Q: What is the target, and what is the starting design?

A: The target is the addiction module toxin RelE from Gammaproteobacteria, and the binder is a nanobody, numbered sequentially along its chain. Every structure and outcome here is computed, not measured in an experiment.

Target: MKKMITIIEFAGFLSQVGNSISPDERDEFITYIANNPEVGDIIPGTGGVRKVRWGSKDKGKSGGVRVIYYFYNESAPIFLLTVYGKGEKENLSPEQKKQISALAQVLKAECKLNRSQHYD

Starting nanobody: QVKLQQSGGGLVQPGGSLRLSCAASESIEGYAIVGWYRQAPGNQRELVATIFLEDYIGYADSVKGRFTISRDNAKNTVYLQMNNLEPGDTAVYYCNLLDLDPDLKIKKYWGQGTQVTVSS

In silico complex, binder last:
């Protein structure tokens, strides 16, 4: 149990997630994505930002969310950027893609820094 | 709007130390990335050090082991302790807060910049 990927939740994700899923479902998703970081499809033109559909075991067929996230490699965090609920917009606008692409460049640079887990 | 007020730069001999401070007008705990960048004349601004959350810290290769990023949440302040300074560390240093808002717009704030000059 020592190889846990760090999850970083941006304000866009935090402010939207409670509108779509319960705290228990959010914890379930966190476990899912940590174990399956490459499960989402890369959104073209974003420099590696991914999209995944996910539903809890209790809501799989009719419930669910679409999560936008960034994953560089297993030595770096998974960045949860935003989430959309059922029936919401499926595609990002050109302007949203531009913003997320700019953010992805920042996140990529951050992922390349020398890292250490701080135990103090 | 968040305001970032920097202090602490100056002129120092090689091998010397400086501590940079960056005081925010509101809590820094709400930002996914807290960091320091630097820019020498004629160069692009480069990432120096970051803190994600409480304890996920990264450093550029060129400063690892010499620089230490830290924060004091009670004072809404970020620090960069710079030891064993070299002429190549001469630059304007900028603190930065970054997050992504619910509308998928980057929330990014810069300090005004602090000159650090290491003269041989």

Q: How does it sit?

A: In CDR2, Phe52 rests against target Ile8, Phe79 and Glu110, while Tyr59 pairs backbones with target Asn114. In CDR3, Leu100 lies against target Phe10, Leu81 and Leu103, with Leu104 and Ile106 along the helix carrying target Gln96 and Gln99.

Q: The first trial changes isoleucine 57 to methionine and aspartate 101 to glycine. Ile57 grazes target Asn114 through Ser116 and His118; Asp101 grazes target Gly12. Is recognition predicted to improve?

A: Yes, greatly, and this becomes the current lead. Both positions still make only light contact, but binder Ile33 now meets target Phe10 and Glu110. Glycine may let CDR3 settle better, though the trial cannot separate the changes.

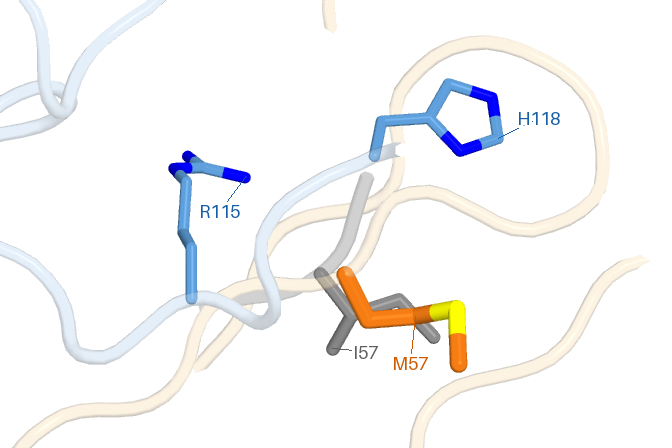
Isoleucine 57 to methionine, with the old side chain gray, the new one orange, and target Arg115 and His118 blue. Dashes in these pictures mark polar contacts in a single prediction; some don't hold up in repeat predictions, and the text doesn't count them.

Q: Next come methionine 57 to isoleucine and glycine 58 to threonine, both lightly touching the target around Asn114 and Arg115. Does predicted binding drop?

A: Yes, it drops, so neither is kept. Thr58 hydrogen-bonds to target Glu110 and Gln117, but binder Ile33, Leu47 and Thr50 lose contacts with the target's last helix and Leu113. The new bonds may come at the expense of that fit.

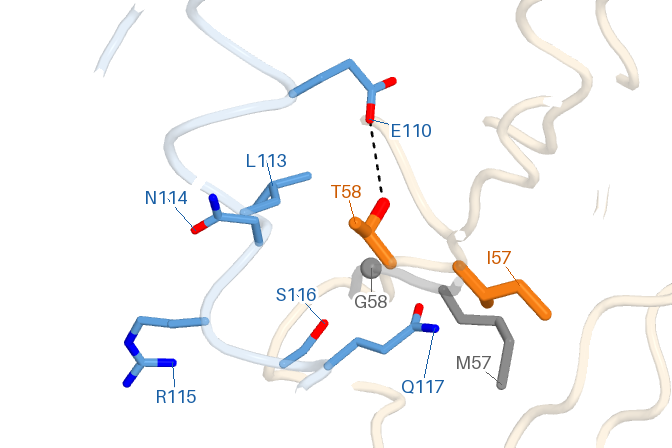
Glycine 58 to threonine and methionine 57 to isoleucine, beside target Glu110 and Leu113 through Gln117.

Q: Asp99 lies against target Phe10 and Ala11 and hydrogen-bonds to the Ala11 backbone. What affinity change is expected from aspartate 99 to alanine?

A: A large decrease. Ala99 has no lasting contact, and its methyl group cannot accept a hydrogen bond, which probably removes an anchor for CDR3.

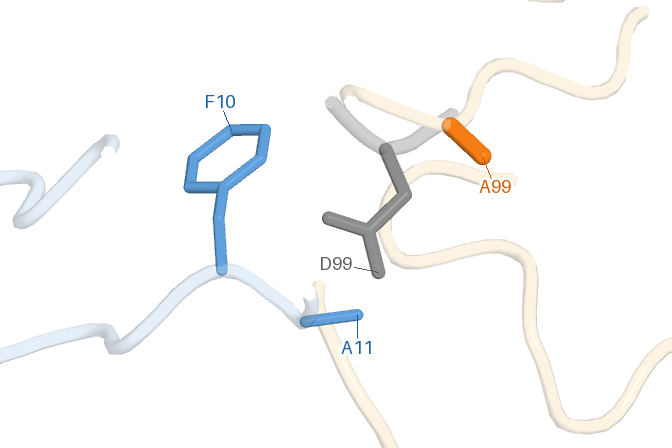
Aspartate 99 to alanine, beside target Phe10 and Ala11.

Q: Gly101 skims target Gly12, and Asp103 skims target Gln96. With glycine 101 to valine and aspartate 103 to tyrosine, which way does predicted binding move?

A: Sharply downward. Tyr103 hydrogen-bonds to target Gln16 and Glu88, and Val101 still only skims Gly12, while binder Thr50 loses its bond to target Arg115. Either change could be shifting the binder.

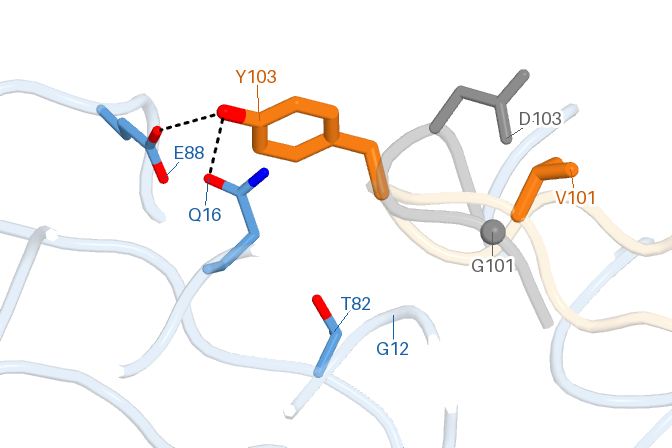
Aspartate 103 to tyrosine and glycine 101 to valine, with target Gly12, Gln16, Thr82 and Glu88.

Q: Gly58 makes slight contact with target Leu113, Asn114 and Arg115. Does glycine 58 to leucine improve predicted recognition?

A: Yes, and it joins the current lead. Leu58 nestles against all three, and binder Tyr56 gains a hydrogen bond to the target Ser75 backbone. Leucine probably fills space that glycine leaves empty, outweighing some lost contacts nearby.

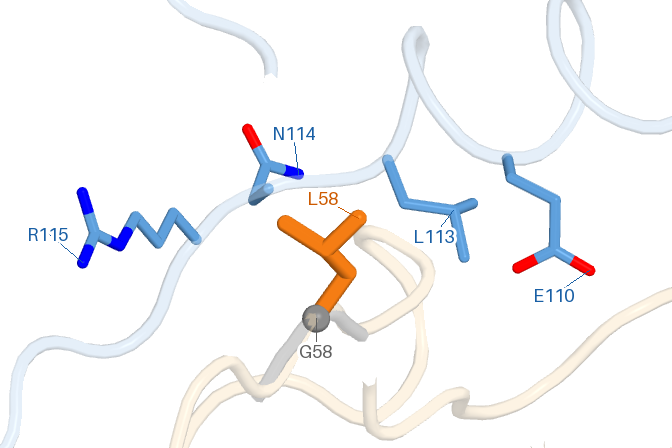
Glycine 58 to leucine, among target Glu110, Leu113, Asn114 and Arg115.

Q: Now take leucine 58 to tryptophan at that spot, with isoleucine 106 to serine. Ile106 sits against target Gln99, Ala102 and Leu103. Does modelled binding drop?

A: Yes, steeply. No reliable binding arrangement emerges, so new contacts cannot be read. Tryptophan may be too bulky, or serine too small and polar for the helix face.

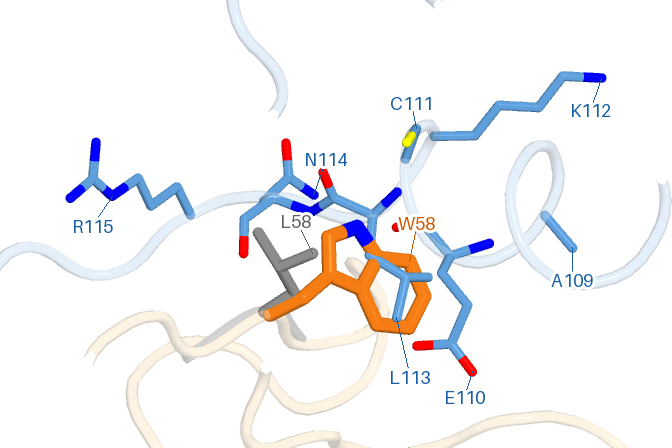
Leucine 58 to tryptophan, laid onto the earlier design's pose, with target Ala109 through Arg115.

Q: What affinity change is expected from glycine 101 to lysine, where the binder just brushes target Gly12?

A: A large decrease. Lys101 adds no real contact, and binder Leu100 loses a backbone hydrogen bond with target Ala11. The loop may need a backbone shape that glycine adopts most easily.

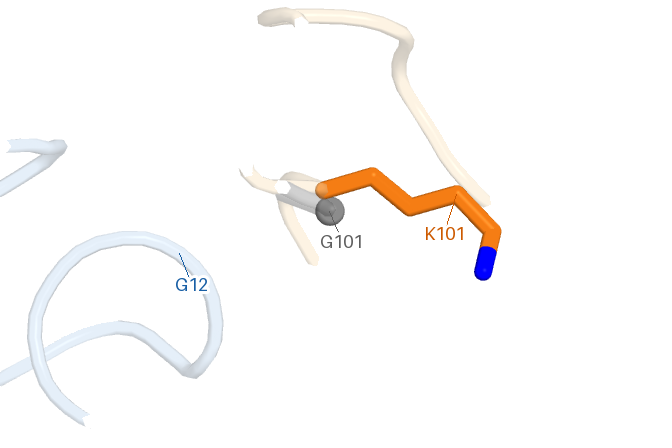
Glycine 101 to lysine, beside target Gly12.

Q: Neither Asp55 nor Lys108 keeps contact with the target. Which way do aspartate 55 to histidine and lysine 108 to leucine move predicted binding?

A: Upward, and both enter the current lead. His55 brushes target Tyr119 and Asp120, Leu108 stays out of contact, and binder Leu104 gains target Leu81. Removing a negative charge near Asp120 might help, but these contacts leave the gain largely unexplained.

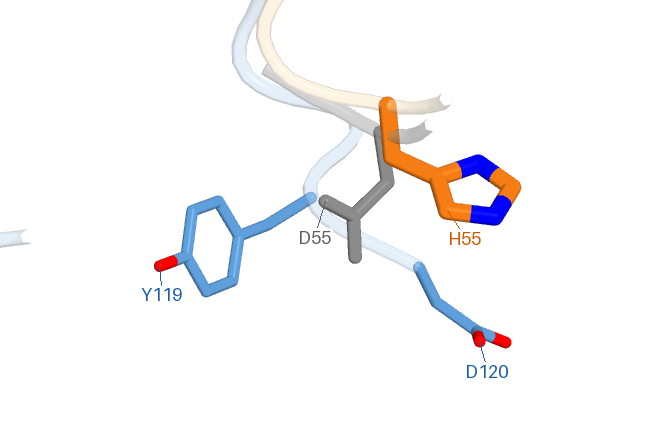
Aspartate 55 to histidine, near target Tyr119 and Asp120.

Q: Met57 now pairs backbones with target Ser116, and Leu58 covers target Leu113 through Arg115. Do methionine 57 to threonine and leucine 58 to valine improve predicted recognition?

A: No, it worsens. Thr57 loses contact, Val58 no longer reaches Arg115, and binder Tyr59 loses its backbone bond with target Asn114. CDR2 seems to loosen its hold on the target's tail.

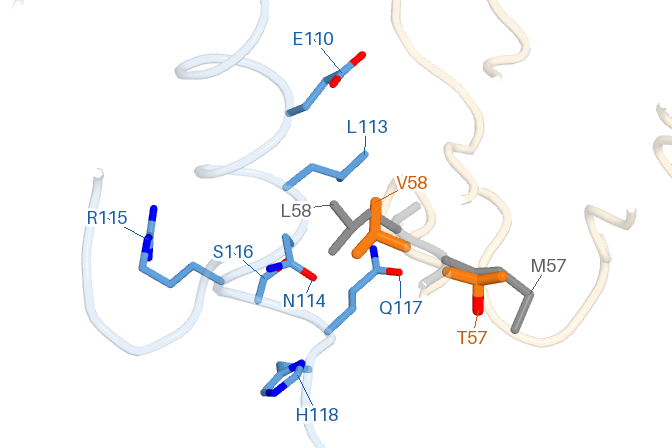
Leucine 58 to valine and methionine 57 to threonine, with target Glu110 and Leu113 through His118.

Q: Asp99 still touches target Phe10 and bonds to the Ala11 backbone. Does aspartate 99 to histidine lower predicted binding?

A: Yes, severely. His99 only grazes Ala11, and CDR2 loses bonds to target Ser75 and Ser116. Like alanine, histidine apparently cannot replace the compact carboxylate.

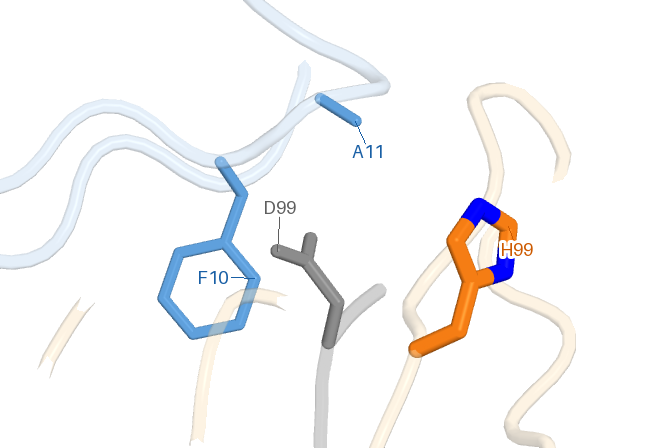
Aspartate 99 to histidine, beside target Phe10 and Ala11.

Q: Leu104 tucks against target Leu81, Thr82, Gln96 and Ile100. What affinity change is expected from leucine 104 to histidine?

A: A large decrease, and the prediction finds no dependable way to seat the binder. A polar ring probably suits this largely greasy pocket poorly.

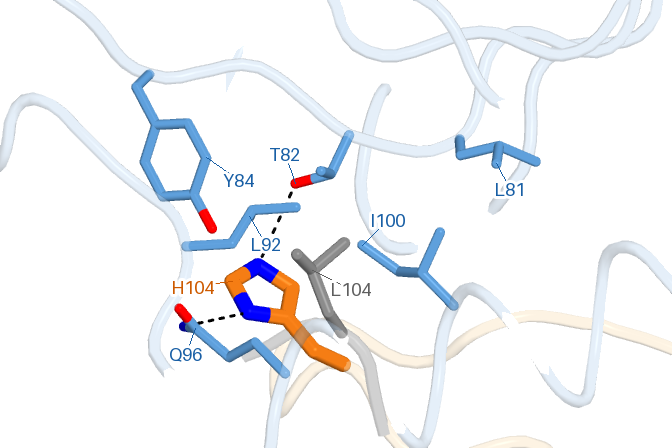
Leucine 104 to histidine, with target Leu81, Thr82, Tyr84, Leu92, Gln96 and Ile100.

Q: Leu53 rests on target Ile8, and His55 brushes target Tyr119 and Asp120. Where does predicted binding go with leucine 53 to serine and histidine 55 to glycine?

A: Far downward. Ser53 hardly reaches Ile8, Gly55 loses contact, and binder Phe52 comes away from target Pro77 and Glu110. Lost hydrophobic cover is a plausible cause, though glycine could also unsettle the loop.

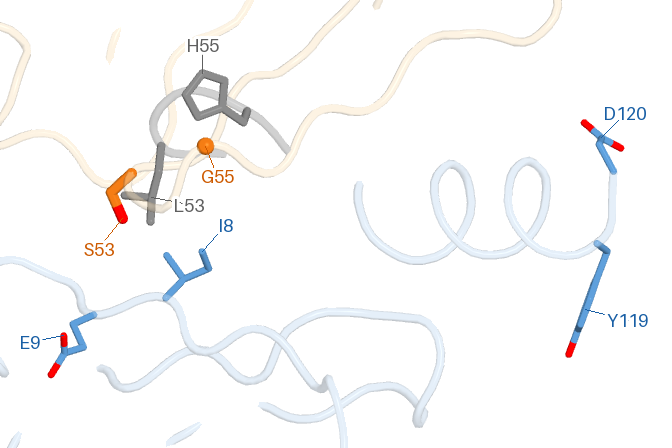
Leucine 53 to serine and histidine 55 to glycine, with target Ile8, Glu9, Tyr119 and Asp120.

Q: Does methionine 57 to threonine alone, at the backbone pairing with target Ser116, improve predicted recognition?

A: No, it is about the same, and the current lead keeps methionine. Thr57 preserves the pairing, which needs no particular side chain. That points to Val58 as the likelier cause when the two were combined.

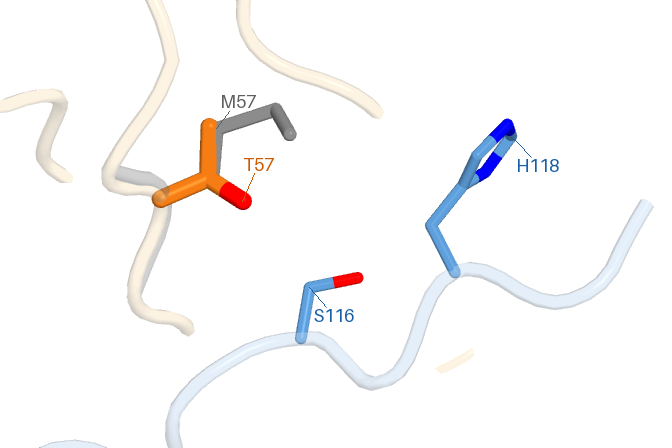
Methionine 57 to threonine, beside target Ser116 and His118.

Q: Consider leucine 58 to valine with glycine 101 to aspartate. Leu58 covers target Leu113 through Arg115, and Gly101 skims target Ala11 and Gly12. Does predicted binding drop?

A: Yes, heavily. Val58 trades Arg115 for Gln117, Asp101 only grazes Gly12, and binder Leu100 loses its backbone bond with Ala11. This fall exceeds the earlier one involving Val58, suggesting that aspartate adds a cost.

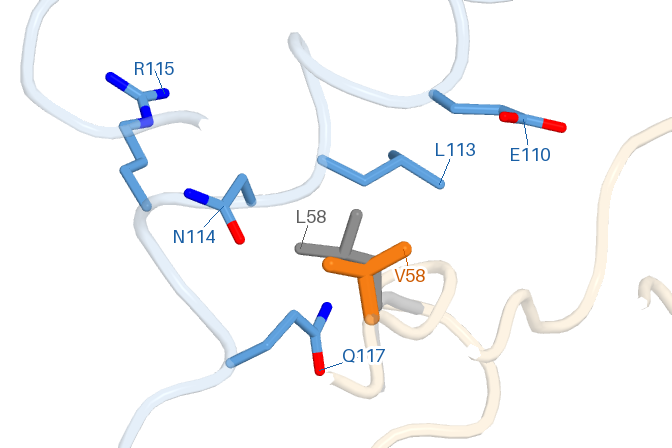
Leucine 58 to valine, with target Glu110, Leu113, Asn114, Arg115 and Gln117.

Q: What affinity change is expected from glycine 101 to isoleucine, again at the light contact with target Ala11 and Gly12?

A: A large decrease. Ile101 touches them no more firmly, while binder Asp99 loses target Phe10 and Asp103 loses a backbone bond to target Gln96. Greasy and charged replacements both fare poorly, so glycine's small size or flexibility probably matters.

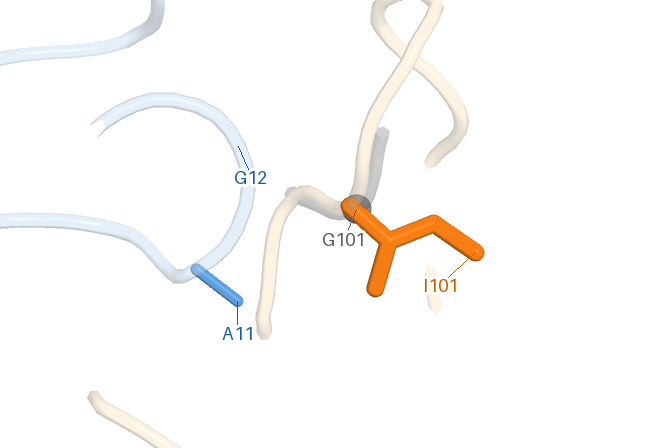
Glycine 101 to isoleucine, beside target Ala11 and Gly12.

Q: Tyr59 pairs backbones with target Asn114 and rests on Ser116; Ile106 lies on target Gln99, Ala102 and Leu103. Which way do tyrosine 59 to lysine and isoleucine 106 to leucine move predicted binding?

A: Strongly downward. Lys59 loses the pairing, and binder Met57 loses its own with Ser116. Leu106 keeps a backbone bond to Gln99 but lies snugly only against Leu103. Both patches thin out, so either change may be responsible.

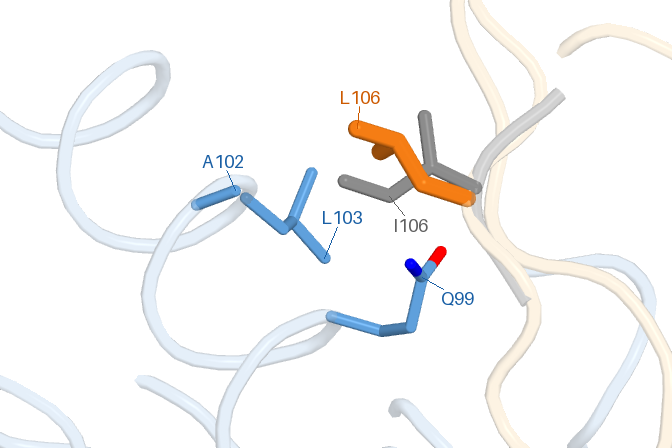
Isoleucine 106 to leucine, beside target Gln99, Ala102 and Leu103.

Q: Which design is best overall?

A: The one carrying His55, Met57, Leu58, Gly101 and Leu108. It is predicted to bind far better than the start, with a confidently modelled interface.

Final nanobody: QVKLQQSGGGLVQPGGSLRLSCAASESIEGYAIVGWYRQAPGNQRELVATIFLEHYMLYADSVKGRFTISRDNAKNTVYLQMNNLEPGDTAVYYCNLLDLGPDLKIKLYWGQGTQVTVSS

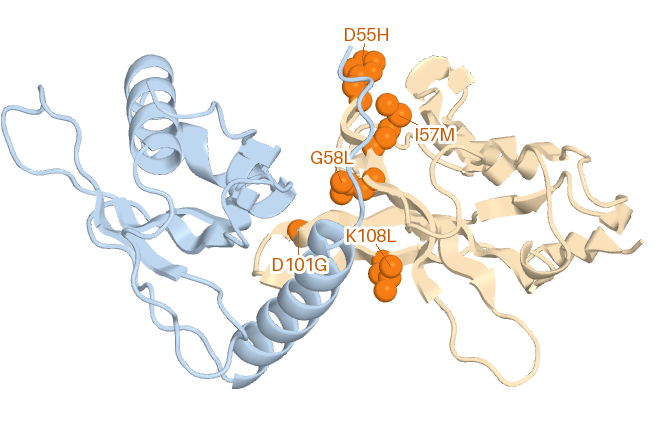
The final complex, with the target pale blue, the binder pale orange, and side chains that differ from the start as orange spheres.

Q: What does this target want from a binder?

A: In CDR3, the predictions favor aspartate at 99 to bond with the target Ala11 backbone, glycine at 101, and leucine at 104 for the pocket by target Leu81 and Ile100. Leu100, never varied, and Ile106 supply further hydrophobic contact around target Leu103.

In CDR2, they favor leucine at 58 against target Leu113 through Arg115, flanked by backbone pairing from positions 57 and 59; either methionine or threonine serves at 57. Phe52 and Tyr56, also unvaried, cover the surface around target Pro77. Support for Leu53, His55, Tyr59, Ile106 and Leu108 comes only from paired changes.

They disfavor side chains at 101, losing the carboxylate at 99, a polar ring at 104, and probably a shorter or much bulkier residue at 58. New hydrogen bonds are not enough when the surrounding fit suffers.